# Reading a nanobody interface on a TTHB210-like protein

The starting design is a 121-residue nanobody modelled against a TTHB210-like domain-containing protein from Pontibacter. Structures and outcomes alike are computed, with no binding measured.

Target sequence: MLSLVMLFSGCDDYDDKTSPLANQTIHGKTIHVGEGTAYSWATFDEAGNPAAVGVRFSEQAVNTLPQQDNSEGHGHMIYYEMELPQEIMQQTPFKHIVMDWNPMGHPPALYELPHFDAHFYMISSAERKAIGDEVSDPKLMIEPAPRYLPADYIDVQVNVPQMGKHWVDRHSPELNGEKFTQTMIYGSYDGRVIFFEPMYTVEYLQSKPDDTFDLKQPEEFQQKGLYYPTRYGFYYDADKKEYVIWLDNMQLK

Starting nanobody: QVQLQESGGGLVQPGGSLRLSCAASGRTISTYAVSWFRQAPGKEREFVAVAGRTVPSDFYADSVQGRFTVSRDDAKNTVYLQMNSLKPEDTAVYYCAITIVDSSGYLSDYWGQGTQVTVSA

Modelled complex:
């Protein structure tokens, strides 16, 4: 059988039982963001199981993005869609990532600081783009059963076409008198959880973080037999001058 | 497009109560969440409460939970903030705000002019 000839040489040199994904980092196609770059990435543990999924983007990108928008409203969408490596999509719910740049922040007012959103979507790009507004597409308003959301997550009643229904942690610092720095949002459509969305300010990134946080868990997951993250984090890679945003500590559900 | 006007602020002793009103014009607000924020001198604006479309969707900052209650009168296009057991740290200008999402996904916030609440120490 010739399948070993097609495996990566580093993993197969000394142990035929080793998954070709064992201890691998795989990244998606590099895209341009401002005058810098971004890409998605995924890692696998020593057994070849999903370990993490994330985005890297250059400090130069942050420094060169537009600082204002021209819309009449608050908030606008400068966004960058990133494909995920196929290997992570086969074992996790994730299908693609969209990173949004909000130079003036966006409503509600507690998020009106310059910041990024990173949507880790569990639906395809085509399915996301087909989501209509709440009038034309009533499925946008259909809530997941409570067991599929963390107990502290509440409906913020901001329902966005081509994105979803948003749920926030009632105990988040920004809802409790502290300045917005970073937060984790759940998203839904048609009664299903469809994204995790870390949001993070430019000021927080400029502090050059090395932080991890618990990703609050529901009682039950809707898609079974897949790996789901239990943590998320932010890191500044000084050697590469890149920011890293990721989900990790993956668990089979 | 929508205009919000707060009223009902004033001077009150600790332990007292006030009811703020947020009256809207130019748009019916019965299908939108209405948020309350406050800003004390020299501090950043902070979240207080949301009057959701329905009562189960109301929620509050931890510091006011159990003391403040939101309500709405859709016939008057008005949202209320009932503030009980007031404390000196509740002294601030109180604002109401509404977030509107259009069919293209643009988000717009609309703010009232604010009403002063002073809890005398």
């Amino acid at each position: 059988m010739l399948s070993l000839v097609m495996l990566f040489s580093g993993c197969d040199d000394y142990d035929d039982k080793t998954s070709p994904l064992a201890n691998q980092t795989i990244h998606g196609k590099t895209i341009h963001v401002g005058e810098g770059t971004a890409y998605s990435w995924a890692t696998f543990d020593e057994a070849g199981n999903p370990a993490a999924v994330g985005v890297r983007f250059s400090e130069q990108a942050v420094n060169t993005l537009p600082q204002q928008d021209n819309s009449e409203g608050h908030g606008h969408m400068i966004y960058y869609e990133m494909e995920l490596p196929q290997e992570i999509m086969q074992q996790t719910p994730f299908k693609h990532i969209v990173m949004d740049w909000n130079p003036m922040g966006h409503p509600p007012a507690l998020y009106e600081l310059p910041h990024f959103d990173a949507h880790f979507y569990m639906i395809s790009s085509a399915e996301r783009k087909a989501i209509g507004d709440e009038v034309s597409d009533p499925k946008l308003m259909i809530e997941p059963a409570p067991r599929y959301l963390p107990a502290d997550y509440i409906d913020v009643q901001v329902n966005v076409p081509q994105m979803g229904k948003h749920w926030v942690d009632r105990h988040s610092p920004e809802l409790n008198g502290e300045k917005f720095t970073q937060t984790m949002i759940y998203g839904s459509y048609d009664g299903r959880v469809i994204f995790f969305e870390p949001m993070y300010t430019v000021e927080y990134l400029q502090s050059k973080p090395d932080d991890t946080f618990d990703l609050k868990q529901p009682e039950e997951f809707q898609q079974k037999g897949l790996y789901y993250p239990t943590r998320y984090g932010f890191y500044y890679d000084a050697d590469k001058k890149e920011y890293v945003i990721w989900l990790d500590n993956m668990q089979l559900k | 497009q929508v205009q919000l006007q707060e009223s009902g602020g004033g001077l009150v002793q600790p332990g007292g109560s006030l009811r703020l009103s947020c009256a809207a014009s130019g748009r019916t607000i019965s299908t939108y969440a209405v948020s309350w924020f406050r800003q004390a001198p020299g501090k950043e604006r902070e979240f207080v409460a949301v009057a959701g479309r329905t009562v189960p969707s109301d929620f509050y900052a931890d510091s006011v939970q159990g003391r403040f209650t939101v309500s709405r009168d859709d016939a008057k296009n008005t949202v209320y903030l009932q503030m009980n057991s007031l404390k000196p740290e509740d002294t601030a200008v109180y604002y109401c705000a509404i977030t509107i999402v259009d069919s293209s996904g643009y988000l717009s916030d609309y703010w009232g002019q604010g009403t002063q609440v002073t809890v005398s120490a």

Numbering runs sequentially along each chain, without an antibody scheme. The nanobody's CDR3 loop lies against target Pro107 and Val160. CDR2 meets target Ile154 and Gln157, and its Arg53 forms a salt bridge with target Glu134. The framework covers target Ala109, Leu110 and Leu175.

Each mutant is built on and compared with the template, the best design so far. All mutations are in the nanobody.

## Around CDR3

Problem: Does Val55Gly/Tyr106Lys make a better or a worse predicted binder?

Solution: A better one, and it becomes the template. Position 55 in CDR2 has no lasting target contact either way. In CDR3, Tyr106 grazes target Gly75 and His76, whereas lysine rests against Gly73. A flexible chain may suit this glycine-rich loop, but neither mutation can be credited alone.

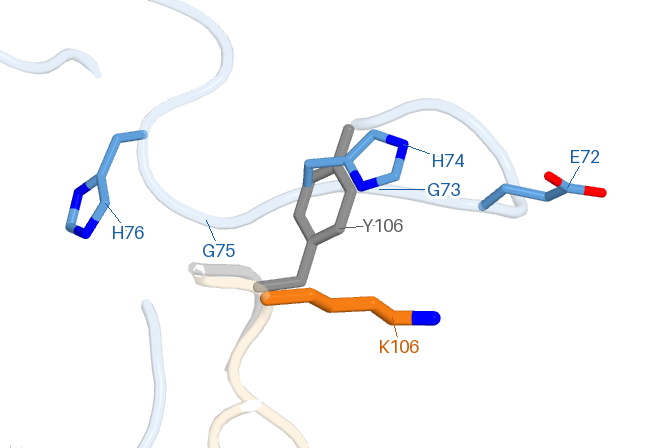
Tyr106Lys beside target Gly73 to His76, with the old side chain gray, the new one orange and target residues blue. In every panel, a dashed line is a polar contact in that particular model; the description keeps to bonds found in a majority of the models.

Problem: Val101Thr and the template are predicted to bind about equally. True or false?

Solution: False; predicted binding is far worse. Both CDR3 side chains touch target Val160, but threonine brings a hydroxyl to a greasy contact, which probably costs it. Despite new packing elsewhere, the backbones of binder Arg53 and Ser57 lose their hydrogen bonds to target Gln157.

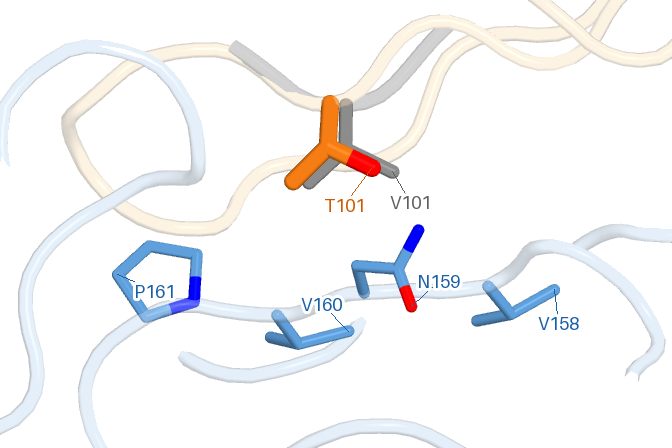
Val101Thr beside target Val158 to Pro161.

Problem: A colleague expects Thr99Val to bind more poorly than the template. Does the prediction agree?

Solution: No, predicted binding is stronger, and the mutation joins the template. In CDR3, threonine only brushes target Pro107, Pro108 and Val158, while valine packs against all three. Trading hydroxyl for methyl seems to suit this nonpolar patch, even though binder Asp109 loses its hydrogen bond to the target Ala109 backbone.

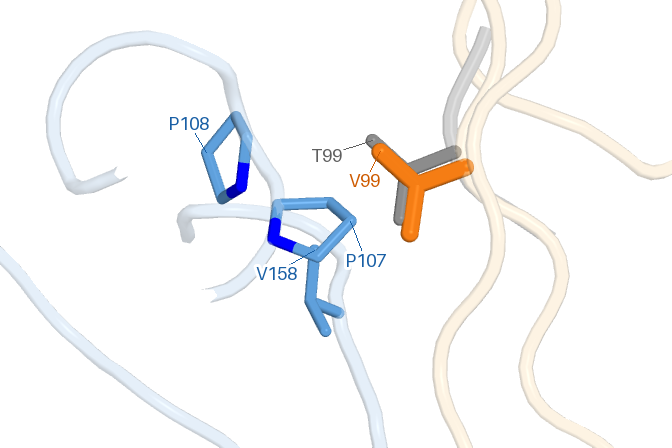
Thr99Val beside target Pro107, Pro108 and Val158.

Problem: Classify Gly105Asp as enhancing, reducing or neutral for predicted affinity.

Solution: Neutral, so the template stands. This CDR3 glycine skims target Met77, Val160 and Pro161. Aspartate forms a salt bridge with target Arg170, but in a different pose, so the bridge is not simply added to the old interface.

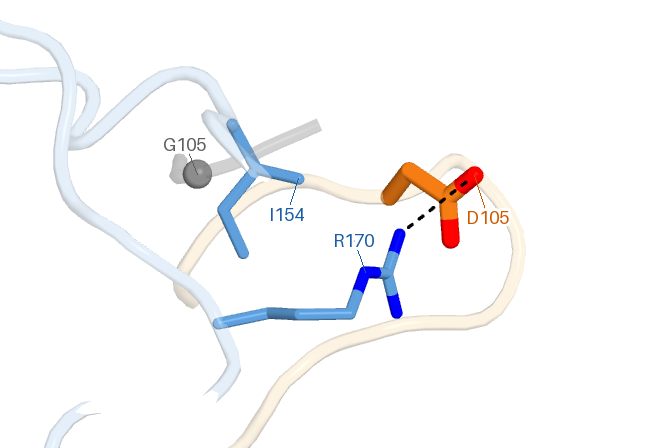
Gly105Asp with target Ile154 and Arg170, the old binder laid onto the new pose.

Problem: With Val99 now in place, how does Val101Thr change predicted affinity?

Solution: It probably lowers it. Threonine still meets target Val160, and binder Phe47 gains contact with target Leu110. As before, the likely liability is a polar group against a hydrophobic partner.

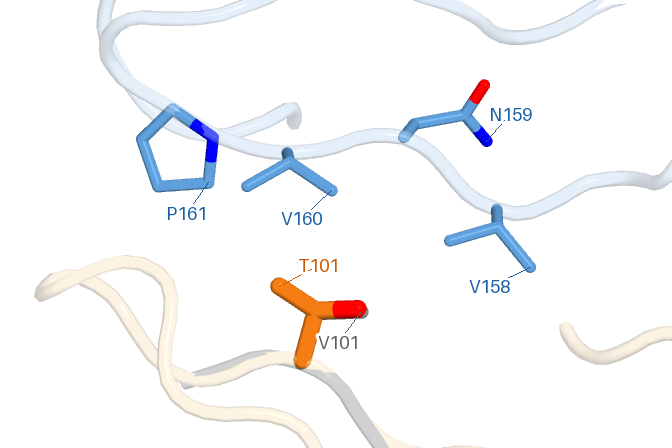
Val101Thr beside target Val158 to Pro161.

Problem: Determine whether predicted binding rises after Ser108Tyr.

Solution: No, it falls. The CDR3 serine lightly touches target Gly73 and Pro107, while tyrosine lies against Glu72 and Gly73. The added contact does not explain the decline, though a bulky ring may fit this loop poorly.

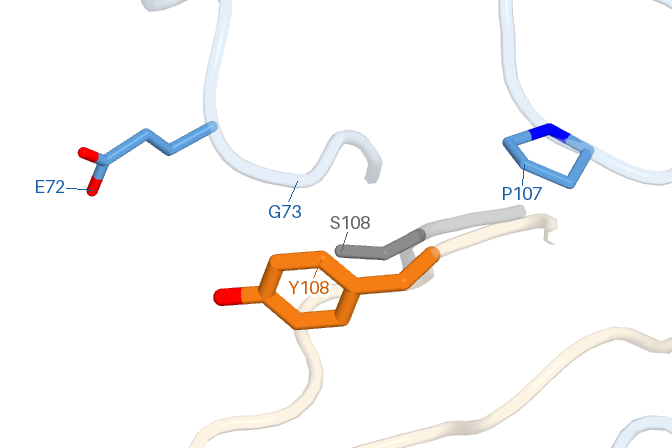
Ser108Tyr beside target Glu72, Gly73 and Pro107.

## CDR1 and the central contacts

Problem: Would Ile29Leu make this a better or a worse binder in the model?

Solution: Neither; it stays comparable and is not kept. Neither isomer at this CDR1 position holds a contact with the target.

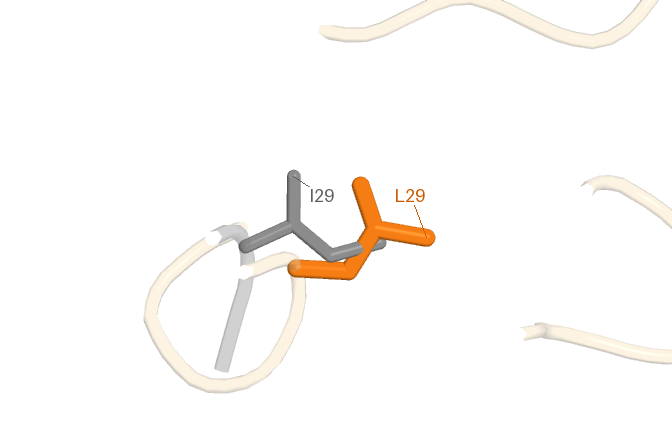
Ile29Leu, with no target residue near enough to draw.

Problem: Leu107Arg leaves predicted binding about the same. True or false?

Solution: False; the mutant is predicted to bind worse. The CDR3 leucine rests on target Pro107, and arginine also reaches His106, Val158 and Val160. That puts a charge in largely nonpolar surroundings, a plausible penalty. The hydrogen bond from binder Ser57 to target Gln157 also disappears, along with some framework packing.

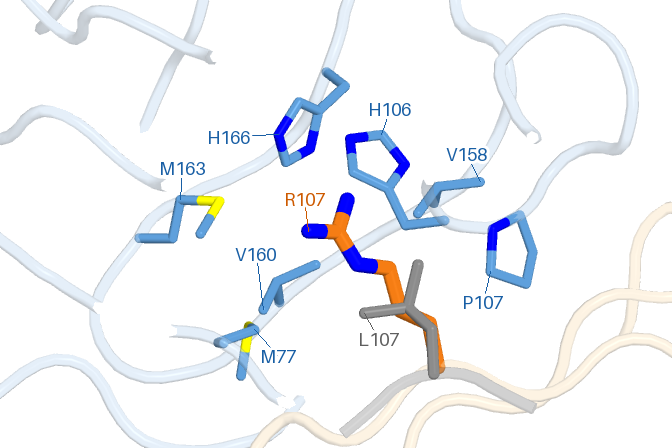
Leu107Arg among target His106, Pro107, Val158 and Val160.

Problem: Is it true that Pro56Gly/Val101Thr is expected to bind more poorly than the template?

Solution: Yes. Pro56 in CDR2 has no stable contact, and glycine just reaches target Glu143. Thr101 keeps target Val160 and adds a hydrogen bond to the Asn159 backbone, but the pose shifts and binder Arg53 loses its salt bridge. The result matches Val101Thr alone, leaving the glycine's role unclear.

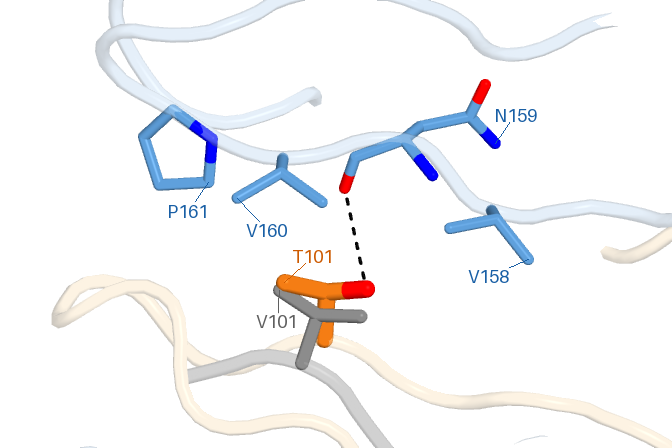
Val101Thr in the double mutant, beside target Asn159 and Val160.

Problem: Is Tyr32Leu predicted to be affinity-enhancing, affinity-reducing or neutral?

Solution: Neutral, and Tyr32 stays. Neither side chain at this CDR1 site steadily engages the target, so the ring appears dispensable to the interface.

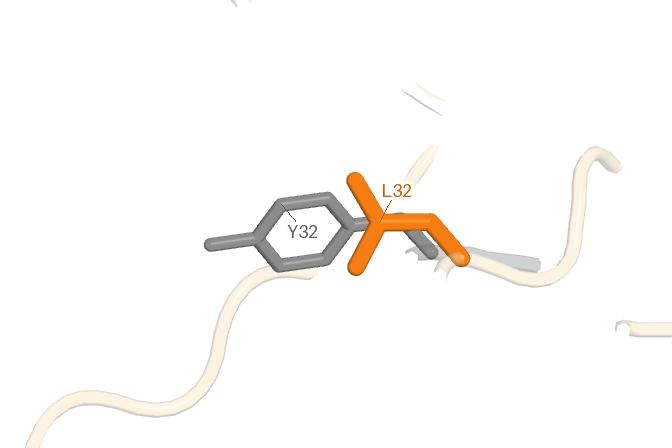
Tyr32Leu, with no target residue near enough to draw.

Problem: What does Ala33Leu/Ser104Thr do to predicted affinity?

Solution: It lowers it sharply. In CDR1, Ala33 touches target Gln157, and leucine extends to Val156. In CDR3, Ser104 grazes target Pro161, and threonine also grazes Gly75. Binder Arg53 loses its salt bridge and Ser57 its hydrogen bond. Leucine may crowd CDR2, but the two mutations are not tested separately.

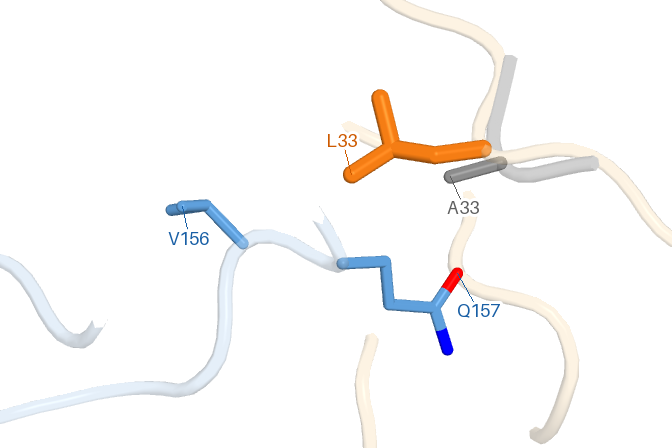
Ala33Leu beside target Val156 and Gln157.

## CDR2 and the edges of the interface

Problem: Does computed binding rise after Phe59Val?

Solution: No, it falls. Both CDR2 residues contact target Ile154, but valine offers less hydrophobic surface, which may loosen the fit. Framework contacts rearrange, and binder Arg53 loses its backbone hydrogen bond to target Gln157.

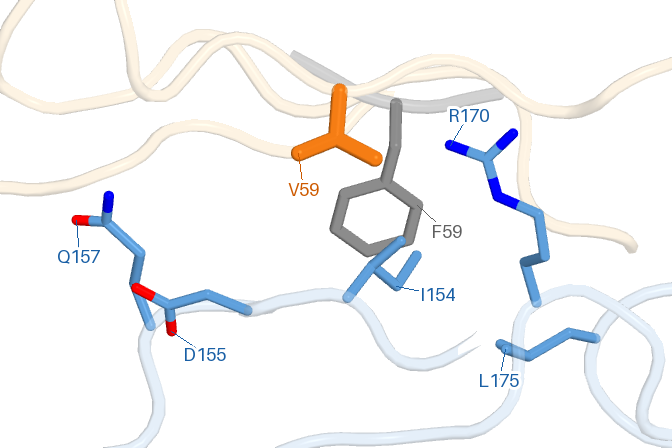
Phe59Val near target Ile154, Gln157 and Leu175.

Problem: Is Ser57Gly predicted to give a better or a worse binder?

Solution: Neither, so the template is unchanged. This CDR2 position hydrogen-bonds to target Gln157 through its backbone, which glycine does too.

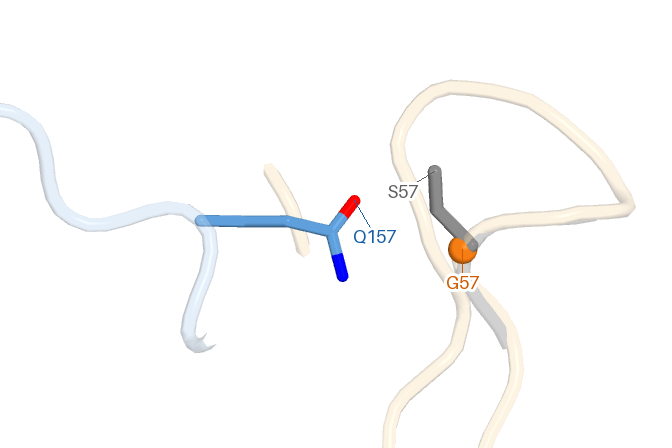
Ser57Gly beside target Gln157.

Problem: Asp102Thr/Ser108Asp matches the template in predicted binding. True or false?

Solution: False; it is predicted to bind far worse. In CDR3, position 102 skims target Pro161 either way, while position 108 keeps a faint touch on target Pro107 and loses Gly73. Binder Phe37 leaves target Ala109, and Ser57 loses its hydrogen bond. Moving a negative charge along the loop may disturb it, but the contacts do not single out either mutation.

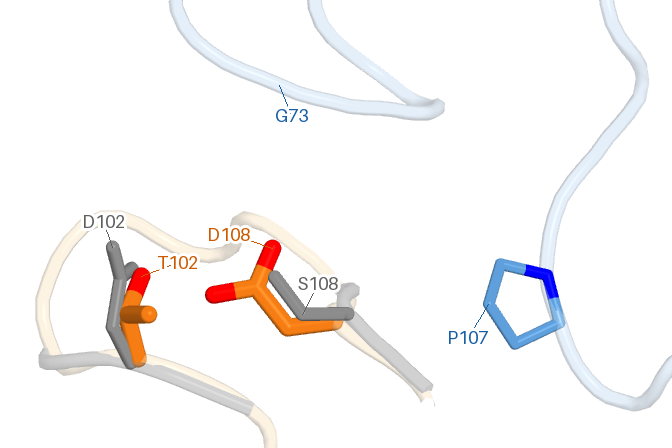
Asp102Thr/Ser108Asp with target Gly73 and Pro107.

Problem: A colleague thinks Arg53Phe weakens binding. Does the model agree?

Solution: Yes, predicted binding is weaker. In CDR2, phenylalanine keeps the backbone hydrogen bond to target Gln157 and packs against Met141 and Gln157, but cannot pair with Glu134. New hydrogen bonds from binder Thr54 and Ser57 to Gln157 replace the Ser57 backbone bond, yet apparently do not repay the lost salt bridge.

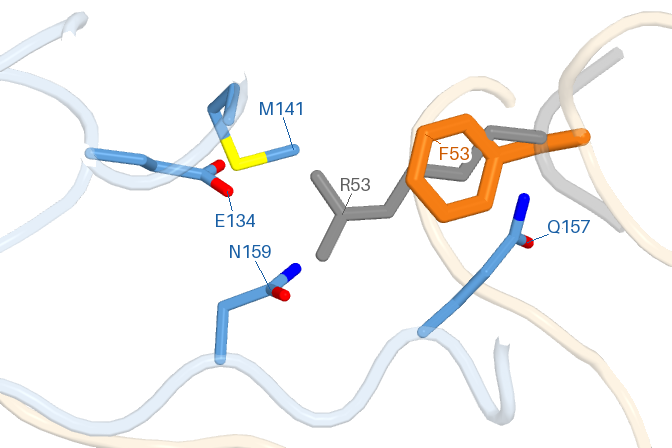
Arg53Phe among target Glu134, Met141 and Gln157.

Problem: Classify Ile29Leu/Tyr32Leu by its predicted effect on affinity.

Solution: Neutral, like each mutation alone, and the pair is not kept. Both CDR1 positions still lack steady target contacts. Binder Lys106 picks up target Glu72 without evident benefit.

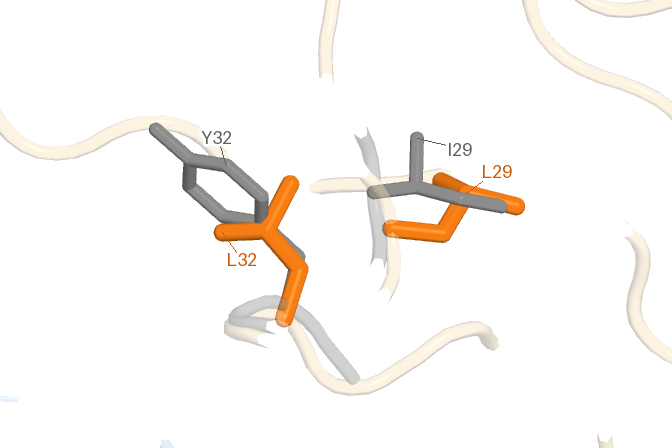
Ile29Leu/Tyr32Leu, with no target residue near enough to draw.

Problem: How does Lys106Phe change expected affinity?

Solution: It probably leaves it unchanged, so lysine stays. In this template the CDR3 lysine lies against target Gly75, whereas phenylalanine settles on Met77. One contact replaces another, suggesting that a positive charge is not essential here.

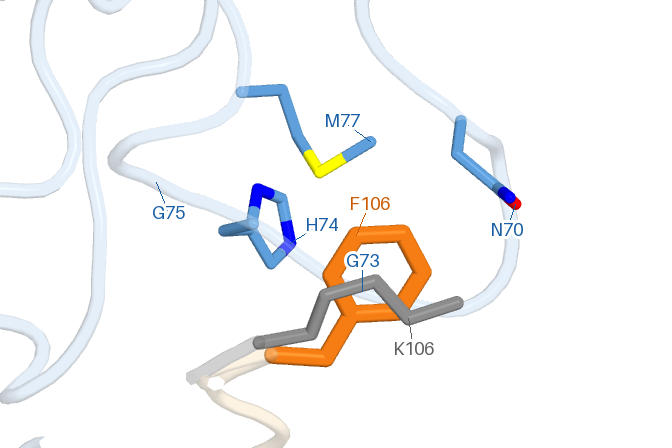
Lys106Phe beside target Gly75 and Met77.

## What this target wants

The best design carries Val55Gly/Thr99Val/Tyr106Lys. It has a confidently modelled interface and is predicted to bind better than the starting nanobody.

Final nanobody: QVQLQESGGGLVQPGGSLRLSCAASGRTISTYAVSWFRQAPGKEREFVAVAGRTGPSDFYADSVQGRFTVSRDDAKNTVYLQMNSLKPEDTAVYYCAIVIVDSSGKLSDYWGQGTQVTVSA

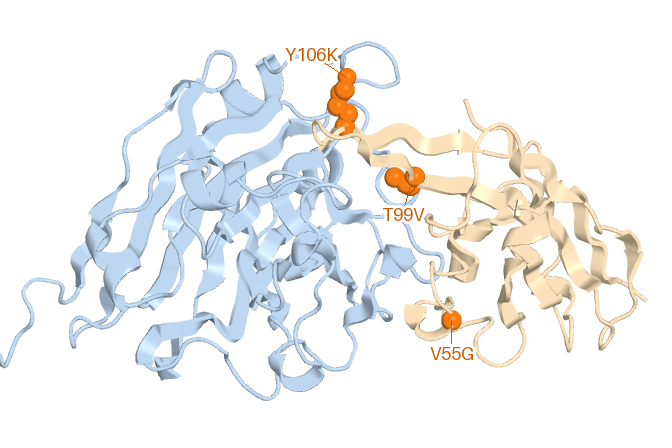
The final complex, target pale blue and binder pale orange, with side chains that differ from the start as orange spheres.

The predictions favor nonpolar CDR3 side chains against the target's prolines and valines: Val99 on Pro107, Pro108 and Val158, Val101 on Val160, and Leu107 on Pro107. In CDR2 they favor Arg53 paired with target Glu134, a large hydrophobic Phe59 on target Ile154, and backbone hydrogen bonds from positions 53 and 57 to target Gln157. Framework Phe37, Phe47, Asp62 and Trp111 also contact the target, though their side chains are untested.

Binder positions 29, 32, 57 and 106 tolerate the substitutions tried. The predictions argue against threonine at 99 or 101, arginine at 107, tyrosine at 108, shrinking Phe59 and giving up the Arg53 charge. Enlarging Ala33 or moving charge within CDR3 also looks risky, on evidence from double mutants only.